# Reading an antibody interface on ribonuclease VapC

A tryptophan stood out in this site on ribonuclease VapC. It sat at the end of a helix, just ahead of a short acidic loop, where both chains of an antibody Fv could reach it. Every structure here was predicted, and every verdict on binding was computed from those models, not measured.

The target was: MAVDDIVVDAEPLIAYYWDEAGADTVDDVLEEVETGHRDGAISTVTCTEVEYVCARDDPEQASAYVDRIRNWFTVVDAETVWREAAAFKRDHTVALGDAYTLATAAEWDATAYVGADDDYDDITSVEIERFRQDGV

The starting Fv was: VH: QVQLVQSGAEVKKPGASVKVSCKASGYTFTDYNIHWVRQAPGQGLEWMGRIDADSGTTKYAPRLQDRVTMTRDTSTSTVYMELSSLRSEDTAVYYCARLGDRDGDDYWGQGTTVTVSS VL: DVVMTQSPLSLPVTLGQPASISCKSSQSLVKRNGIQALHWFQQRPGQSPRRLIYKASNRDSGVPDRFSGSGSGTDFTLKISRVEAEDVGVYYCMQMREPPVTFGQGTRLEIK

The predicted pose of the binder on its target:
């Protein structure tokens, strides 16, 4: 992973699926990854979260969405970063899925592509790129 | 609980401008886009544009982009749509709407009637 | 612009009978992520529109299960399995695949 590469968290992908605020910005990033102008990675934990959150009424549609994301992004097995994720979860007020995104980004020296949650405000060991402009 | 409340009816002359407000309550205003849709008497629905309540960025229908401006005020949770250089064919009911999918629900304002007559 | 064509434009239906509304788009509504960016709205007389179906086939909260959406690509259908008196109104399909967002012409459902 190059320095400008991203590790995508669940919130941007969920917002895109549900057409929420910031969805157009996410669409631009997904295009950059799909066309190879930017390299992206995703934790298997993030894949799990996106799939079950998007599966409310149509699990097959949610599964197809996650399968497309996995074709464009490099899938990073949770096994490779679980101890670092535990450290992020211990040291910060982040959800478990976020901890895996941060740990994956730290391990690969990449930027974590995340939502607007202020839980990320004190993260200094990983570069943060937000898809929404919530008080940054 | 979620509510979108629009400003009252307007009567305007051709060439004037109108500014319609849409006040949101009952949810986190900056999490959702707000769309504007209008409906001329006896006609179907026409999308005018949308504003991202967080960033303030907009997308407009190309037919209206030279005349429409959408803004928002996060301190009052209010979106504004201004349409300039009014014509008689702009006579319509104007709706604001939150069309996000995550909650499995949409929300529409009550509509604002704008009448443009010479 | 994506042109949305509904048929029929007028749909008289006997109470308790099924109804079916077609919506065709001038180009595919499948987004990069595989989602069908096609939605269905109902507008009852004198009311604001209300969404019934999102992403071609998903019912909004509180929408009765007699309403269903189907189709893919350019061809979509809204079905009502048993029409009730409260179903009177105009039904619109809407695409969000390509700006500008566009609606079908509307289908007026009436009880006969």
């Amino acid at each position: 992973m190059a320095v400008d590469d991203i590790v995508v968290d669940a919130e941007p992908l969920i917002a895109y699926y549900w057409d929420e605020a910031g969805a157009d910005t996410v669409d631009d990033v997904l295009e950059e990854v799909e066309t190879g102008h930017r390299d992206g990675a995703i934790s298997t934990v993030t894949c799990t979260e996106v799939e079950y959150v998007c599966a409310r009424d149509d699990p097959e549609q949610a599964s197809a969405y996650v399968d497309r994301i996995r074709n464009w992004f490099t899938v990073v097995d949770a096994e490779t970063v679980w101890r670092e994720a535990a450290a992020f979860k211990r040291d910060h007020t982040v959800a478990l899925g976020d901890a895996y995104t941060l740990a994956t980004a730290a391990e690969w020296d990449a930027t974590a592509y995340v939502g607007a949650d202020d839980d990320y405000d004190d993260i200094t060991s990983v570069e943060i790129e937000r898809f929404r402009q919530d008080g940054v | 609980q979620v509510q979108l409340v629009q400003s009252g009816a307007e009567v305007k002359k051709p060439g004037a401008s109108v500014k319609v407000s849409c006040k949101a309550s009952g949810y986190t205003f900056t999490d959702y886009n707000i769309h504007w849709v209008r409906q001329a008497p006896g006609q179907g629905l026409e999308w005018m544009g949308r504003i991202d309540a967080d960033s303030g960025t907009t997308k407009y229908a190309p037919r209206l982009q030279d005349r429409v401006t959408m803004t928002r005020d996060t301190s009052t949770s209010t979106v504004y749509m201004e349409l300039s250089s009014l014509r008689s064919e702009d006579t319509a009911v104007y709706y604001c709407a939150r069309l996000g999918d995550r909650d499995g629900d949409d929300y529409w304002g009550q509509g604002t009637t704008v009448t443009v007559s010479s | 612009d994506v042109v949305m064509t509904q048929s029929p434009l007028s749909l008289p239906v006997t109470l308790g009978q099924p109804a079916s509304i077609s919506c065709k788009s001038s180009q595919s509504l499948v987004k990069r992520n595989g989602i069908q960016a096609l939605h269905w709205f109902q507008q009852r007389p004198g009311q604001s529109p209300r969404r019934l179906i999102y992403k071609a086939s998903n019912r909004d909260s509180g929408v009765p299960d007699r309403f269903s959406g189907s189709g893919s690509g350019t061809d979509f259908t809204l079905k009502i399995s048993r029409v009730e008196a409260e179903d009177v109104g105009v039904y619109y399909c809407m695409q969000m695949r390509e700006p500008p967002v566009t609606f079908g012409q509307g289908t007026r459902l009436e009880i006969k």

Numbering ran sequentially along each chain, with no antibody scheme. Binder residues carry the label VH or VL, and all others belong to VapC.

## 1. VH Asp101Ser

We began in CDR-H3, where VH Asp101 rested against that tryptophan, Trp18, and its backbone hydrogen-bonded to Trp18 and Arg56. With serine, predicted affinity was about the same, and the mutation was not kept. The hydrogen bond to Trp18 went, but the other contacts survived, suggesting that the carboxylate had contributed little.

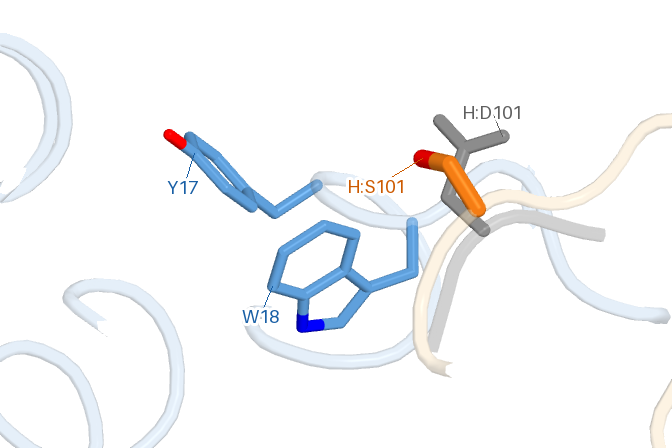
VH Asp101Ser beside Tyr17 and Trp18, with the old side chain gray, the new one orange and target residues blue. Each close-up shows one of several predicted models, with close polar atoms joined by dashes; the description keeps to bonds found in a majority of the models.

## 2. VH Arg102Glu

Next door, VH Arg102 lay against Trp18 and formed a salt bridge with Glu20, though it also came close to Arg132. The glutamate mutant underperformed in silico and was dropped. It could not be placed reliably on the target, so its contacts were uncertain, but an acid facing Glu20 would plausibly turn attraction into repulsion.

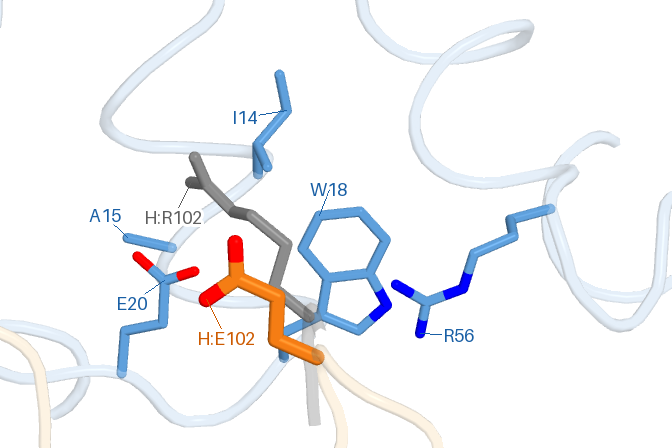
VH Arg102Glu, with target residues including Trp18, Glu20 and Arg56.

## 3. VH Asn33Tyr

In CDR-H1, VH Asn33 only grazed the loop residues Asp19, Glu20 and Ala21. The tyrosine mutant was predicted to bind far more tightly and became the best design so far.

The ring settled against those residues and Ala23, and the tyrosine hydrogen-bonded to the backbone of Ala23 and Asp24. Nearby, VH Asp31 gained packing against Arg132. Reach was the likely explanation: tyrosine could span a gap that asparagine left open, while still offering a polar group to the target's backbone.

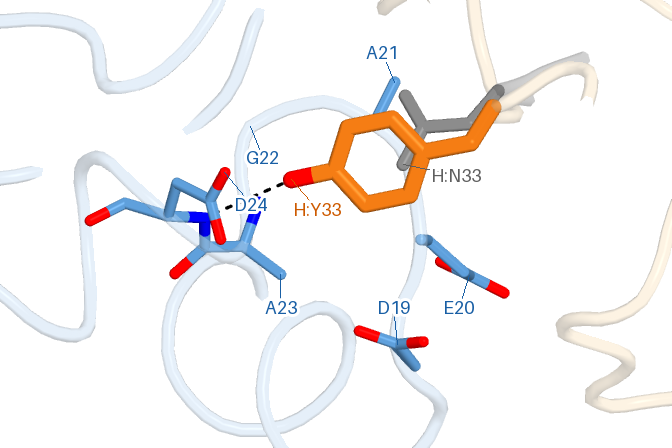
VH Asn33Tyr alongside the target stretch from Asp19 to Asp24.

## 4. VH Gly104Glu

Back in CDR-H3, VH Gly104 made only glancing contact with Arg56. With glutamate, predicted affinity was lower, so glycine stayed. Yet the new side chain pressed against Arg56 and formed a salt bridge with it, so the contacts did not explain the result. Perhaps the loop needed glycine's flexibility, or tolerated another acid poorly among its aspartates.

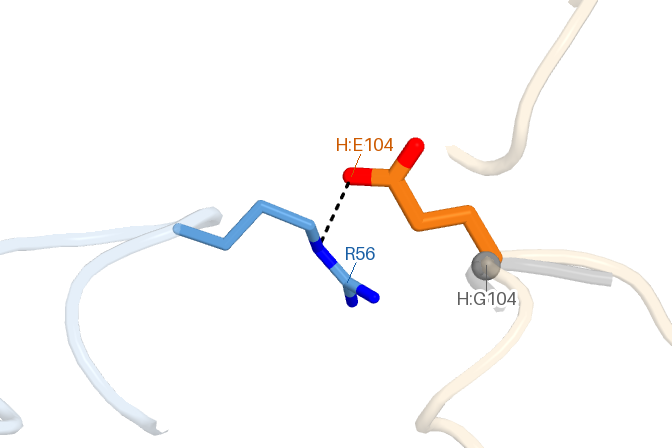
VH Gly104Glu next to the target's Arg56.

## 5. VH Asp31Ile

VH Asp31 engaged separate loops of the target, pairing backbone to backbone with Ala21 and holding Arg132 through packing, a hydrogen bond and a salt bridge. The isoleucine mutant was predicted to bind far more weakly and was discarded. Modelling gave no trustworthy arrangement of the complex. A branched hydrocarbon could not pair with Arg132, and may also have disturbed the backbone near Ala21.

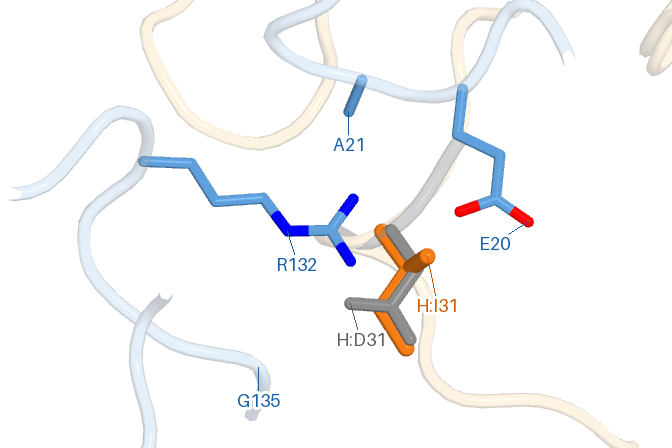
VH Asp31Ile laid onto the earlier design's pose, with Glu20, Ala21, Arg132 and Gly135.

## 6. VL Asn33Leu

Across in CDR-L1, VL Asn33 touched the rings of Tyr16 and Tyr65. The leucine mutant outperformed the best design so far in silico and was carried forward.

Leucine kept those neighbours and also reached Leu30, Arg68, Ile69 and Trp72. This largely hydrophobic patch between helices probably suited a hydrocarbon better than an amide, which is costly to remove from water. VL Ile35 also gained contact with Tyr16 and Tyr65, although VH Asp31 lost its packing and backbone hydrogen bond with Arg132.

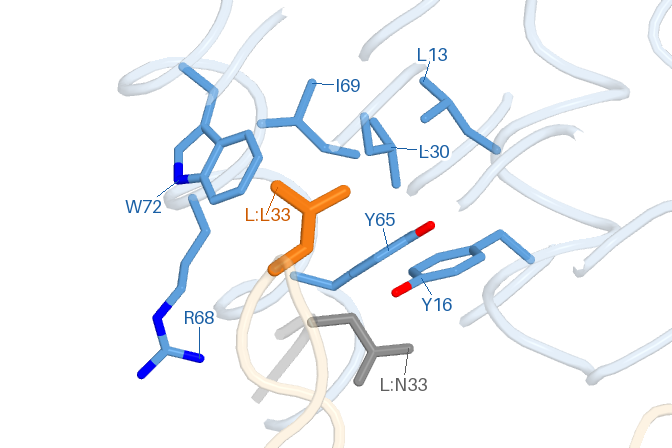
VL Asn33Leu among Leu13, Tyr16, Leu30, Tyr65, Arg68, Ile69 and Trp72.

## 7. VL Lys31Phe

In the same loop, VL Lys31 leaned on Tyr16. Phenylalanine left predicted affinity essentially unchanged, and lysine was retained. The ring touched Tyr16 and Asp27. Elsewhere, VH Arg50 gained a salt bridge with Asp19, while VL Arg32 lost a backbone hydrogen bond to Tyr16. Such gains and losses may simply have cancelled.

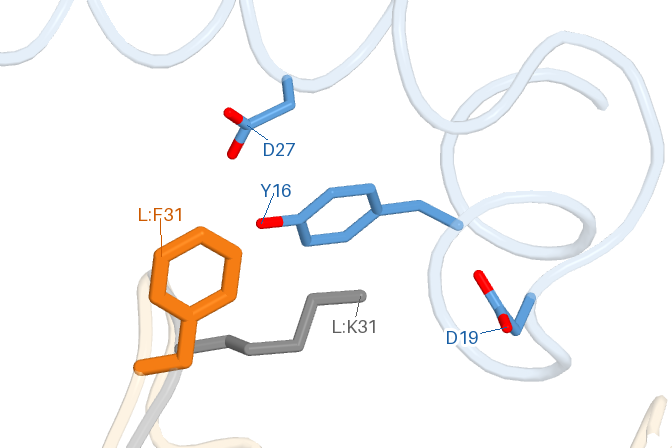
VL Lys31Phe with Tyr16, Asp19 and Asp27.

## 8. VL Leu29Val

VL Leu29 had no persistent contact with VapC. When it was shortened to valine, predicted affinity was higher, and this became the best design so far. Valine made no lasting contact either, but VL Lys31 gained a salt bridge with Asp19 and VL Leu33 slipped off Tyr16. The effect was presumably indirect, perhaps through the way a smaller side chain seated CDR-L1.

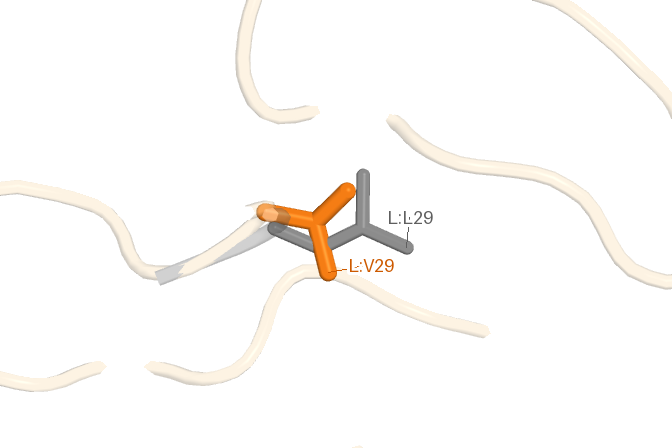
VL Leu29Val, with no target residue near enough to be drawn.

## 9. VH Asp101Phe

This mutant brought us back to VH Asp101, still lying against Trp18 with backbone hydrogen bonds to Trp18 and Arg56. With phenylalanine, the Fv was predicted to bind more tightly, and the mutation was kept.

The backbone bond to Trp18 held, and the new residue packed against both Trp18 and Asp19. Hydrogen bonds to Arg56 disappeared here and at VH Arg102 and VL Tyr54, and VL Tyr54 also lost contact with Trp18. Since serine had removed the charge without benefit, the gain more likely came from the aromatic surface.

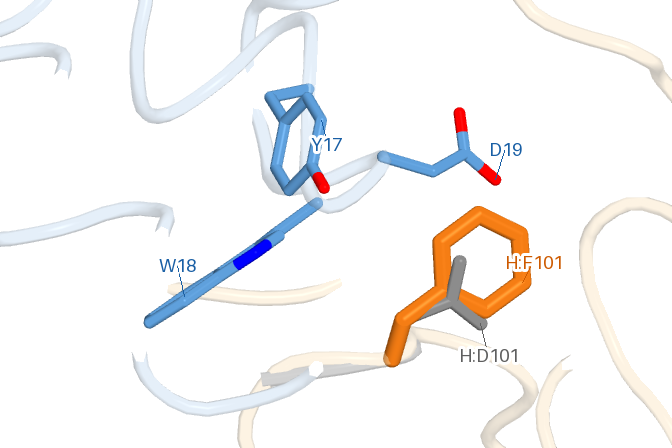
VH Asp101Phe beside Tyr17, Trp18 and Asp19.

## 10. VL Tyr54His

The framework residue VL Tyr54 now touched Asp57 and hydrogen-bonded to it. The histidine mutant performed comparably in silico and was not adopted. Histidine reproduced both interactions, so either polar ring seemed adequate. Some distant contacts shifted, including a lost salt bridge between VH Asp54 and Arg132, with no evident net cost.

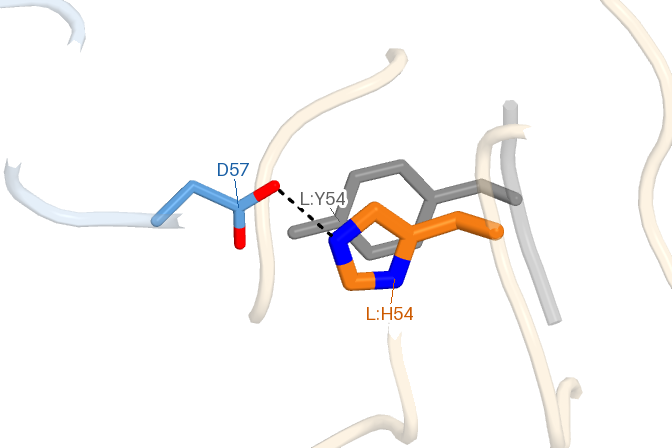
VL Tyr54His next to the target's Asp57.

## 11. VH Arg102Asn

VH Arg102 still lay against Trp18 and paired with Glu20, now with the positive Arg56 close by. Asparagine gave a lower predicted affinity, so arginine stayed. The shorter side chain kept only the Trp18 contact, and VH Thr30 and VH Asp54 lost their bonds to Arg132. With a neutral and an acidic replacement both underperforming, the Glu20 salt bridge appeared to outweigh any repulsion from nearby arginines.

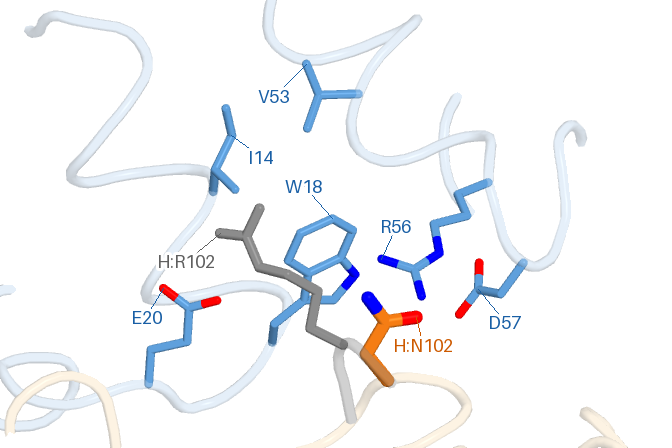
VH Arg102Asn, with target residues including Trp18, Glu20, Arg56 and Asp57.

## 12. VL Val30Leu

VL Val30 was another CDR-L1 residue without a stable partner on the target. The leucine mutant was predicted to bind about as tightly, and valine remained. Leucine found no partner either. Several VH contacts rearranged, with VH Phe101 reaching Tyr17, but the extra carbon apparently mattered little.

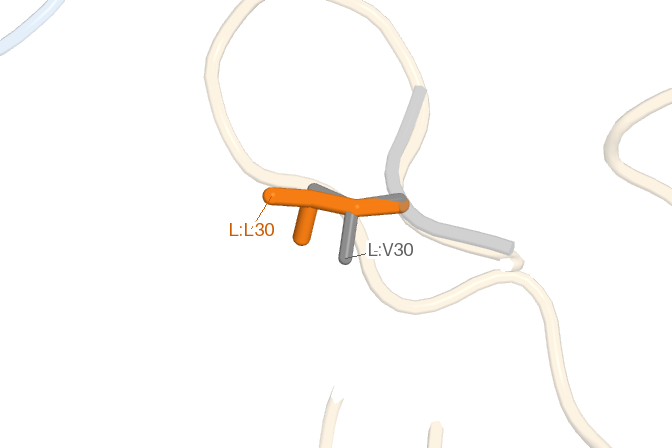
VL Val30Leu, with no target residue within drawing distance.

## 13. VL Arg32His

VL Arg32 formed salt bridges with Asp27, Glu31 and Glu34, lay against Leu30 and Trp72, and hydrogen-bonded through its backbone to Tyr16. With histidine, predicted affinity hardly moved, and arginine was kept. The ring preserved the packing, extended it to Tyr16 and Asp27, and hydrogen-bonded to Glu31 and Glu34. Those contacts may have made up for the salt bridges, which are often worth little when exposed to water.

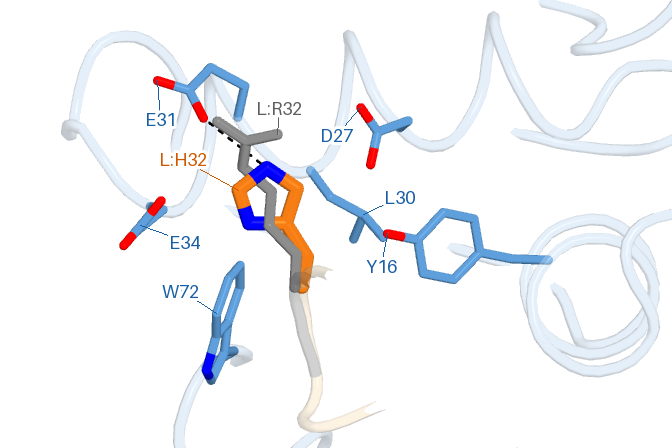
VL Arg32His among Tyr16, Asp27, Leu30, Glu31, Glu34 and Trp72.

## 14. VH Asp52Ile

In CDR-H2, VH Asp52 sat against Ala21 and hydrogen-bonded to the backbone of Gly22. The isoleucine mutant underperformed in silico and was set aside. It scarcely reached either residue, and losses elsewhere included the salt bridge from VH Asp31 to Arg132. Isoleucine's side chain could not accept a hydrogen bond, which probably loosened the hold on this loop.

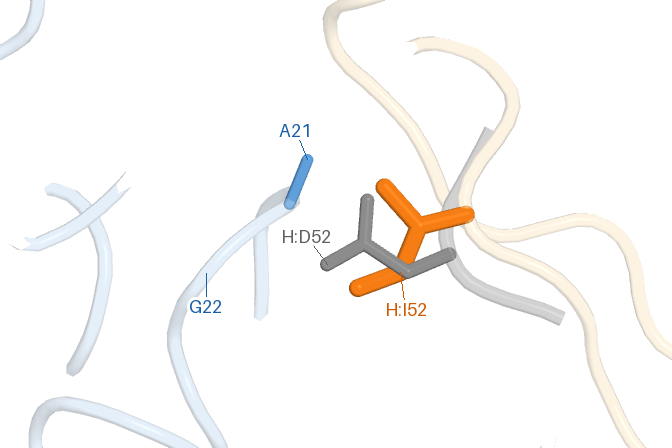
VH Asp52Ile beside Ala21 and Gly22.

## The best design and what VapC asked of it

The best design overall combined VH Asn33Tyr/Asp101Phe with VL Leu29Val/Asn33Leu. Its interface was modelled with confidence, and its predicted affinity was far higher than that of the starting Fv.

Its sequence was: VH: QVQLVQSGAEVKKPGASVKVSCKASGYTFTDYYIHWVRQAPGQGLEWMGRIDADSGTTKYAPRLQDRVTMTRDTSTSTVYMELSSLRSEDTAVYYCARLGFRDGDDYWGQGTTVTVSS VL: DVVMTQSPLSLPVTLGQPASISCKSSQSVVKRLGIQALHWFQQRPGQSPRRLIYKASNRDSGVPDRFSGSGSGTDFTLKISRVEAEDVGVYYCMQMREPPVTFGQGTRLEIK

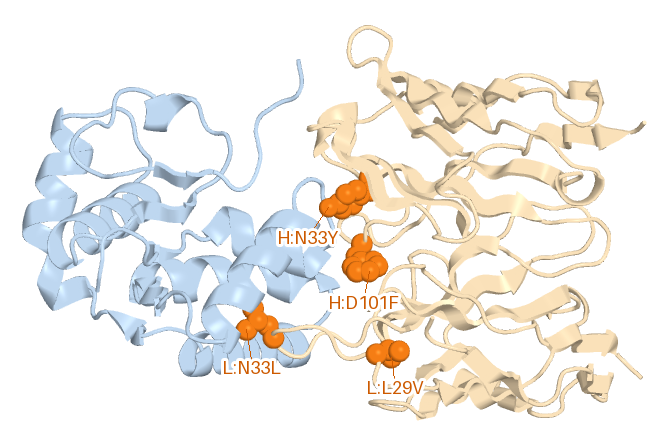
The whole final complex, with VapC pale blue, the Fv pale orange and side chains that differ from the start as orange spheres.

So what did this target want? The predictions favored side chains that filled the available surface: tyrosine at VH 33, packing and hydrogen-bonding along Asp19 to Asp24; an aromatic ring at VH 101 against Trp18; and leucine at VL 33 in the hydrophobic patch around Tyr65 and Trp72. Away from direct contact, they preferred valine to leucine at VL 29.

They also favored keeping particular polar partners: aspartate at VH 31 for Arg132, aspartate at VH 52 for the Gly22 backbone, and arginine at VH 102 for Glu20. VL positions 30, 31, 32 and 54 each tolerated the one alternative tried.

The choices to avoid, on these predictions, were isoleucine in place of those aspartates, an acid or short amide at VH 102, and glutamate at VH 104, where even a new salt bridge came with lower predicted affinity.